# Editing an antibody against a Flavobacteriaceae sensor histidine kinase

Target sequence: MSELQLKALRFQMNPHFVFNSLSAIQYYIGENNFEASETYLVKFSKLIRQFFELSKENEISLATEISVLNNYLEIEKLRFKEKLNFTINIDEKLDKESITIPTMLLQPILENAVNHGGVFNKMDNGLITLNFVNISPLAFKVEIIDDGVGFVNTKKGHTRKLNLQMF

Starting antibody Fv, numbered sequentially along each chain: VH: EVQLVQSGAEVKKPGSSVKVSCKASGGLFVLFVINWVRQAPGQGLEWMGGIIPVLDAANYAQKFQGRVTITADESTSTAYMELSSLRSEDTAVYFCAREFFLLDLGMDIWGQGTMVTVSS VL: QSVLTQPPSASGTPGLRVTISCSGSSSNIGSNGVNWYQHLPGTAPKLLIHSNNQRPSGVPDRFSGSKSGTSASLAISGLQSEDEADYYCAAWDDSSNAWVFGGGTKLTVL

The complexes described here are computer models, and every binding outcome is a prediction drawn from them.

## Heavy L to N at position 55, L to W at position 102 and D to Y at position 104

What does a polar residue in CDR-H2 do alongside two new aromatics in CDR-H3? The candidate is predicted to diminish binding, so the starting design remains the incumbent, the best so far.

Heavy L55 ordinarily rests against target I48, R49 and F52, and heavy L102 against target R10, M13 and V18. Heavy D104 has no stable partner. The candidate cannot be placed reliably, but asparagine may be too polar for its patch, or tryptophan too bulky.

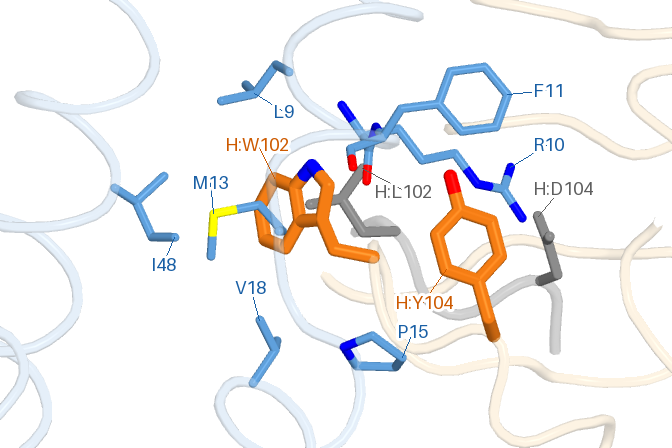
Heavy L to W at position 102 and D to Y at position 104 near target R10, M13 and V18, with old side chains gray, new ones orange and target residues blue. Only one of the repeated predictions is pictured each time, with dashes for its possible hydrogen bonds; the discussion ignores those that don't recur across predictions.

## Heavy L to I at position 31 and V to I at position 54; light G to L at position 33

How do these branched hydrophobic residues fare? They are predicted to diminish binding, and the incumbent stays.

In CDR-H1, heavy L31 nestles against target L22, L41 and F44. In CDR-H2, heavy V54 meets target S45 and R49 and forms a backbone hydrogen bond with the latter. Light G33 makes no lasting contact. The candidate's placement is uncertain, leaving the cause open.

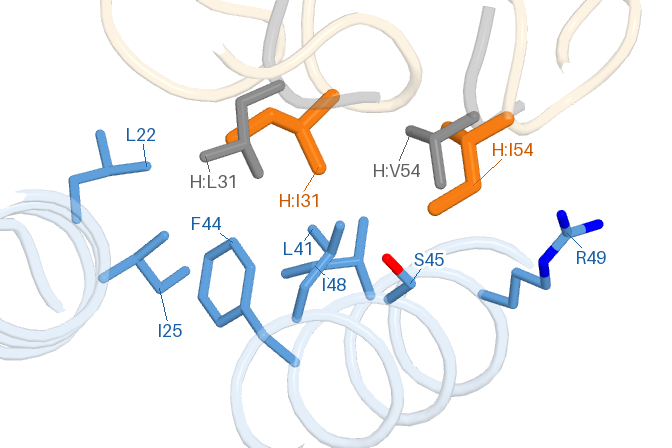
Heavy L to I at position 31 and V to I at position 54, with target L22, L41, F44, S45 and R49.

## Heavy L to W at position 31 and V to L at position 54

What about other enlargements at those heavy positions? Diminished binding is predicted, and neither edit is kept.

No dependable model emerges. Tryptophan could crowd the space leucine fills beside target L41 and F44, though the longer side chain near target S45 could also be responsible.

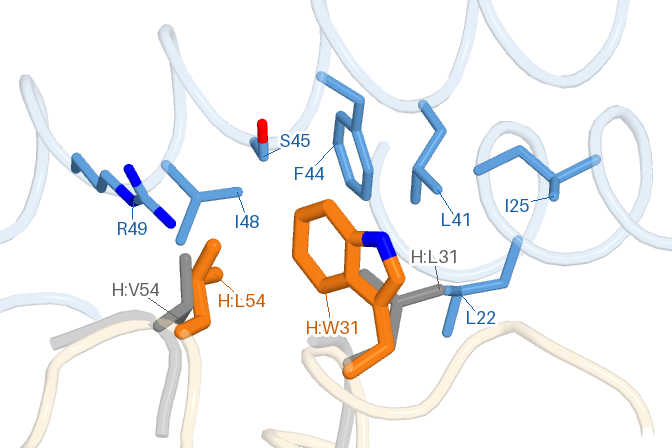
Heavy L to W at position 31 and V to L at position 54, with target L41, F44, S45 and R49.

## Heavy L to Y at position 28, V to L at position 54 and L to M at position 55

How does reshaping CDR-H1 and CDR-H2 together turn out? This is predicted to diminish binding, leaving the incumbent in place.

Heavy L28 normally touches target I25, while heavy V54 and L55 flank target R49. The candidate has no clear docking position. Its replacements are all largely hydrophobic, which suggests that shape matters too.

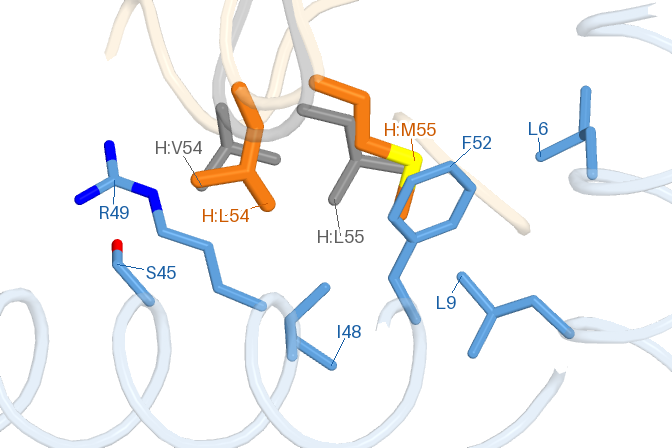
Heavy L to M at position 55 and V to L at position 54, with target S45, I48, R49 and F52.

## Heavy G to N at position 26; light N to D at position 97 and W to K at position 99

What follows from an amide in CDR-H1 and opposite charges in CDR-L3? The trio is predicted to boost binding greatly, and this candidate becomes the incumbent.

Heavy N26 grazes target I29, where glycine had no steady partner. Light D97 still lies against target E3, but trades a hydrogen bond for an encounter between like charges. Light K99, like the tryptophan, holds no steady contact.

Elsewhere, heavy L28 reaches target I29, heavy F32 reaches target L22, and light W92 reaches target E3. The gain may reflect better overall seating, since the edited residues' own contacts hardly explain it.

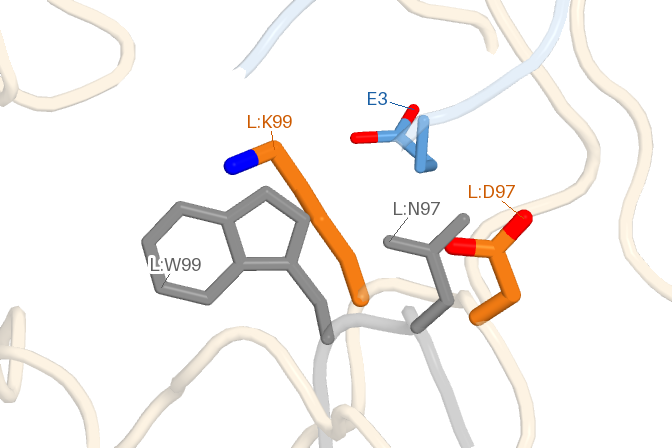
Light N to D at position 97 and W to K at position 99, with target E3.

## Heavy G to D at position 27 and L to W at position 55

What do an acid in CDR-H1 and a large ring in CDR-H2 bring? They are predicted to diminish binding sharply and are dropped.

In the incumbent, heavy G27 skims target L41 and heavy L55 leans on target F52. The candidate lacks a trustworthy pose. Aspartate may suit its hydrophobic neighbor poorly, or tryptophan may not fit.

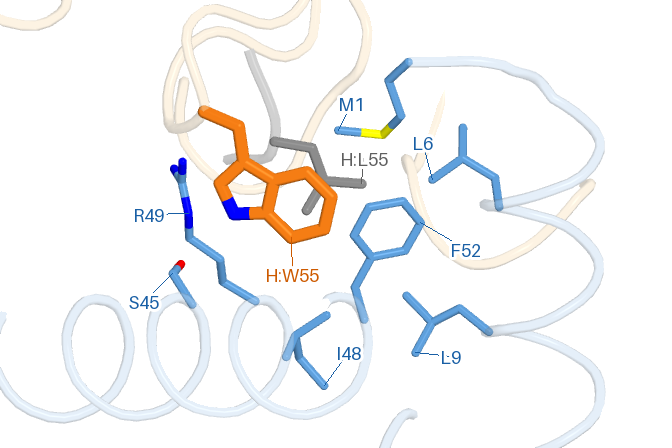
Heavy L to W at position 55, with target I48, R49 and F52.

## Heavy N to S at position 26 and L to K at position 102; light D to S at position 97

How does a CDR-H3 lysine fare with two serines? A steep fall in binding is predicted, so the incumbent stands.

Heavy L102 is surrounded by target L9, M13, V18 and I48, where burying a charge would probably be costly. The serines also replace residues touching target I29 and E3. Without a reliable model, these effects cannot be separated.

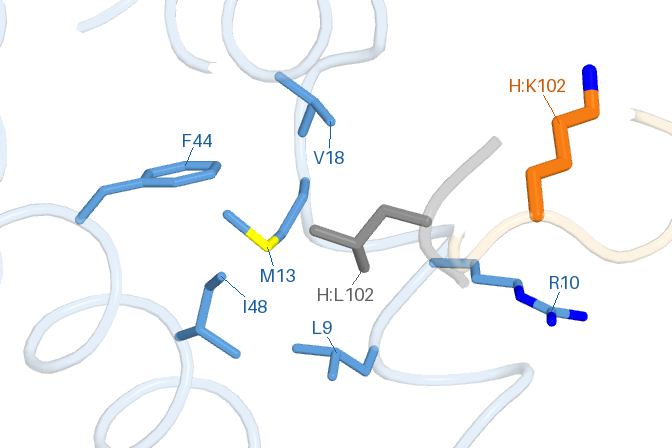
Heavy L to K at position 102, overlaid on the incumbent's pose, with target L9, M13, V18 and I48.

## Heavy G to F at position 27, L to I at position 31 and F to M at position 101

What happens when CDR-H1 gains a ring and CDR-H3 loses one? The edits are predicted to diminish binding greatly, and none is retained.

Heavy F101 sits against target L6 and I48, with a backbone hydrogen bond to target R10. Flexible methionine may fill that space less well, but the candidate docks ambiguously, and the edits beside target L41 could matter as much.

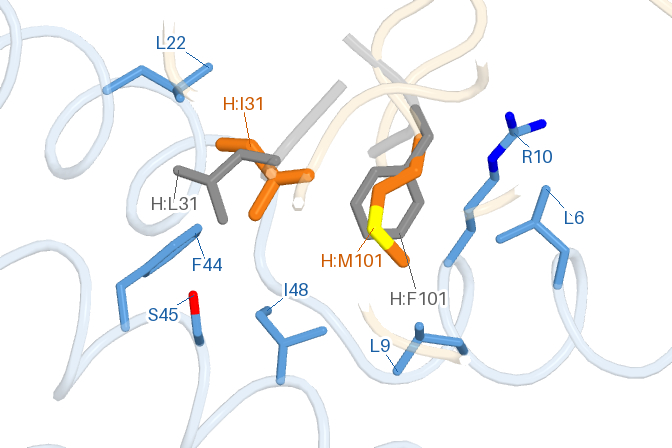
Heavy F to M at position 101 and L to I at position 31, with target L6, R10, F44 and I48.

## Heavy F to Y at position 101 and L to F at position 102; light D to V at position 97

What comes of paired CDR-H3 aromatics and an uncharged light position 97? Binding is predicted to diminish substantially, and the incumbent holds.

Heavy Y101 keeps target L6 and the backbone bond to target R10, but loses target I48. Heavy F102 gives up target V18, and heavy V30 leaves target L41. Light V97 removes the charge conflict with target E3, yet the lost hydrophobic packing apparently outweighs any relief.

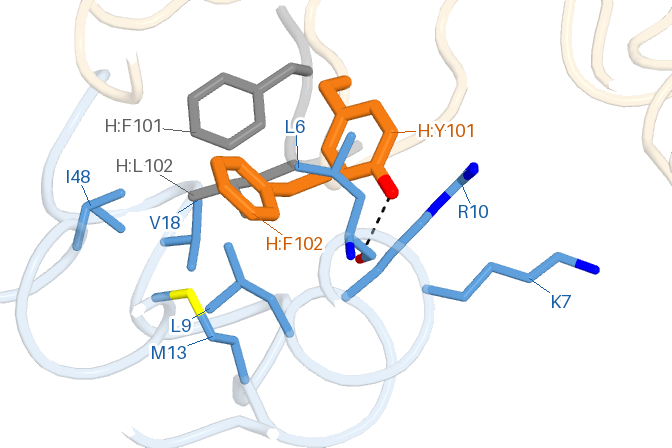
Heavy L to F at position 102 and F to Y at position 101, with target L6, R10, V18 and I48.

## Heavy N to W at position 26, V to E at position 30 and L to M at position 31

How does this reworking of CDR-H1 perform? It is predicted to diminish binding severely and is set aside.

Heavy V30 and L31 both cover target L41, while heavy N26 only brushes target I29. No convincing complex forms in the model. Glutamate against a leucine is one plausible liability.

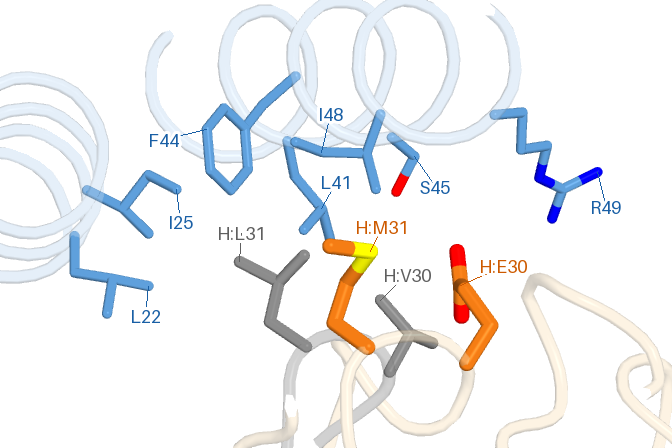
Heavy L to M at position 31 and V to E at position 30, with target L41, F44 and S45.

## Heavy L to I at position 31 and V to I at position 54; light D to P at position 97

What does the isoleucine pair do with a CDR-L3 proline? The candidate is predicted to diminish binding, so the incumbent continues.

Both isoleucines keep the earlier contacts and add target I48, heavy F100 gains target F44, and light P97 touches target E3 without repelling it. However, heavy L28 loses target Q26 and heavy F32 loses target L22. Packing seems to shift rather than improve.

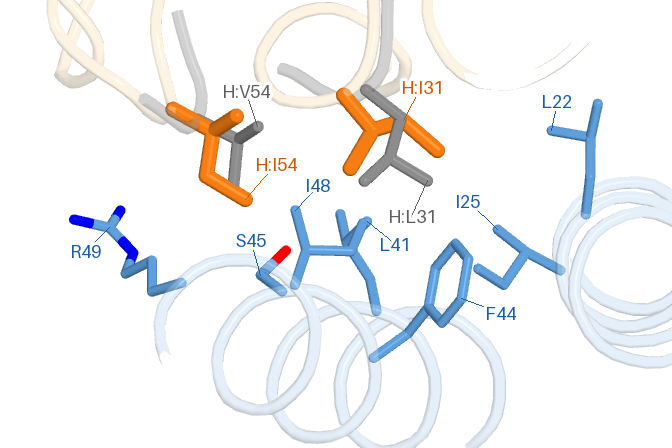
Heavy L to I at position 31 and V to I at position 54, with target L22, L41, F44 and I48.

## Heavy L to Q at position 28, V to S at position 30 and F to I at position 100

What results from a more polar CDR-H1 and a smaller CDR-H3 residue? The prediction is greatly diminished binding, and the edits are discarded.

Heavy L28 spans target L22, I25, Q26 and I29. Heavy V30 covers target L41, and heavy F100 meets target V18 and L22. The candidate's pose is unresolved, but each edit removes nonpolar surface that probably helps hold this face.

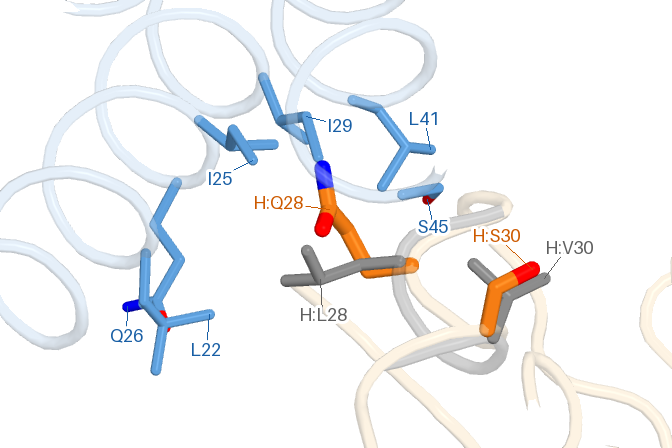
Heavy L to Q at position 28 and V to S at position 30, overlaid on the incumbent's pose, with target L22, I25, I29 and L41.

## Heavy D to G at position 104; light W to G at position 92

What does trimming both CDR3 loops with glycine do? It is predicted to boost binding, making this the new incumbent.

Heavy G104 just reaches target R10, where aspartate had no stable contact. Light G92 surrenders tryptophan's contact with target E3, and the charge conflict between light D97 and that glutamate disappears. Light N32 and the backbone of light S31 now hydrogen-bond to target K7, while heavy L55 meets target R49. Less bulk may let the loops settle, though neither edit is tested alone.

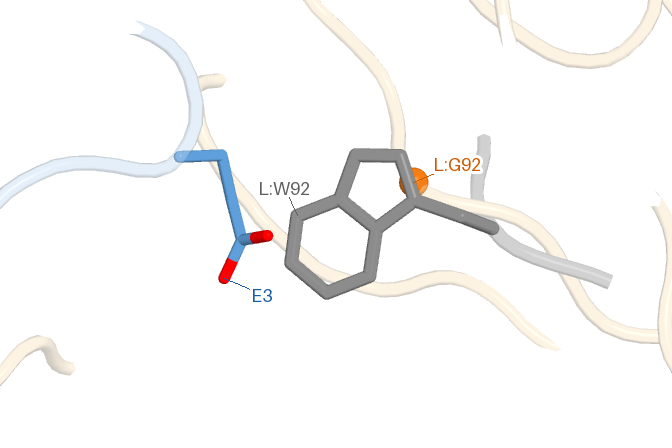
Light W to G at position 92, with target E3.

## Heavy G to R at position 27 and I to V at position 52; light S to L at position 96

How does a CDR-H1 arginine fare with two aliphatic substitutions? Together they are predicted to boost binding, and all pass into the new incumbent.

Where glycine only skimmed target L41, heavy R27 lies along it and forms a salt bridge with target E38. Heavy V52 keeps target L6 but releases target M1, and light position 96 remains without a steady partner. Framework heavy W47 gains target E3, while heavy F101 loses its backbone bond to target R10. The salt bridge is a plausible contributor, although its effect is not isolated.

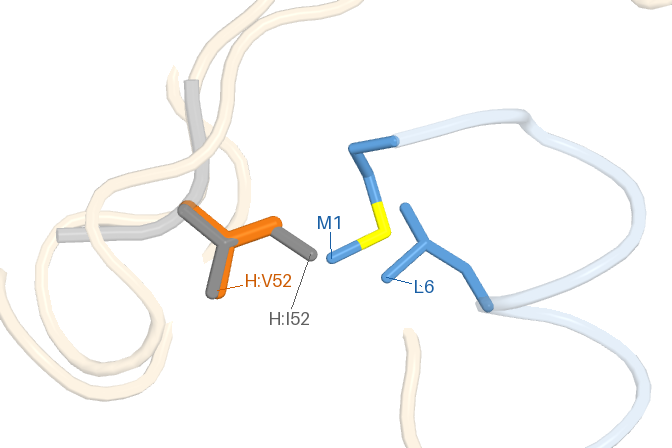
Heavy I to V at position 52, with target M1 and L6.

## Heavy L to Y at position 55; light S to F at position 31 and D to P at position 97

What do aromatics in CDR-H2 and CDR-L1 achieve with a CDR-L3 proline? This combination is predicted to diminish binding, and the incumbent remains.

Heavy Y55 extends to target M1, L9 and I48, hydrogen-bonding to the last one's backbone. Light F31 preserves the backbone bond to target K7. Proline, however, cannot reproduce the hydrogen bonds from light D97 to the backbone of target E3 and L4. Heavy W47 and N59 also lose target E3, although light K99 gains packing there. These losses may outweigh tyrosine's wider reach.

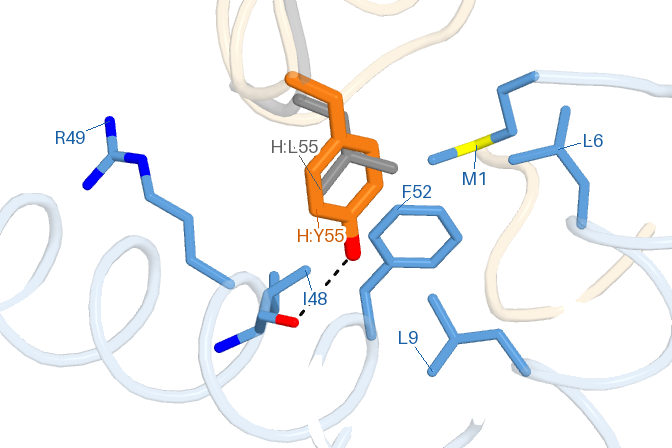
Heavy L to Y at position 55, with target M1, L9, I48, R49 and F52.

## Heavy L to I at position 31, F to W at position 32 and L to Y at position 102

What is the effect of larger aromatics together with isoleucine? They are predicted to diminish binding greatly and are not adopted.

Heavy I31 adds target L22 and I48, but heavy W32 loses phenylalanine's hold on target L22. Heavy Y102 keeps target V18 and reaches L22, abandoning target L9, M13 and I48. Heavy L28, F100 and L103 also shed contacts, suggesting that the rings disturb neighboring packing.

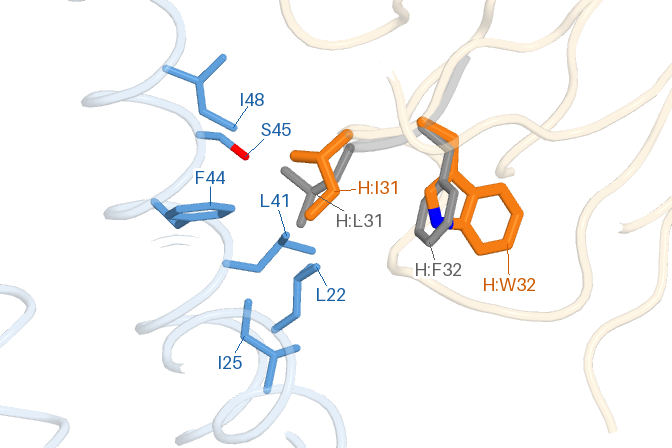
Heavy L to I at position 31 and F to W at position 32, with target L22, L41, F44 and I48.

## The resulting design

The best candidate carries heavy N26, R27, V52 and G104 with light G92, L96, D97 and K99. It is predicted to bind far better than the start, and its interface is modeled with confidence.

Final sequence: VH: EVQLVQSGAEVKKPGSSVKVSCKASNRLFVLFVINWVRQAPGQGLEWMGGIVPVLDAANYAQKFQGRVTITADESTSTAYMELSSLRSEDTAVYFCAREFFLLGLGMDIWGQGTMVTVSS VL: QSVLTQPPSASGTPGLRVTISCSGSSSNIGSNGVNWYQHLPGTAPKLLIHSNNQRPSGVPDRFSGSKSGTSASLAISGLQSEDEADYYCAAGDDSLDAKVFGGGTKLTVL

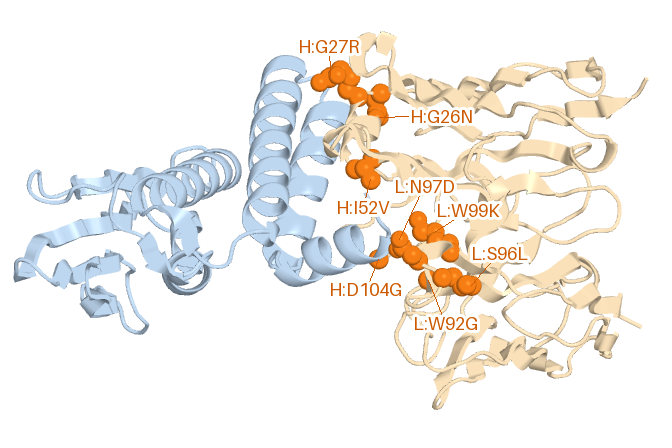
The final complex, with the target pale blue, the binder pale orange and side chains that differ from the start as orange spheres.

## What this target wants

The predictions favor closely fitted hydrophobic side chains against the target's helices. Heavy L28, V30, L31 and F32 cover the patch formed by target L22, I25, I29, L41 and F44. Heavy F100, F101, L102 and L103 cover target L6, L9, M13, V18, F19 and I48. Heavy V54 and L55 supply modest aliphatic side chains around target R49.

Around that core, the models favor complementary polar groups. Heavy R27 pairs with target E38, light K99 with target E3, and light D94 with target K7. Light D97 hydrogen-bonds to the backbone of target E3 and L4, and glycine is accommodated at heavy position 104 and light position 92.

The predictions argue against adding charge, polarity or larger rings within the hydrophobic core. Every candidate that replaces heavy L31, V54, L55 or L102 is predicted to diminish binding, even with conservative substitutions. Because edits always come in groups, these are patterns across candidates rather than verdicts on single residues.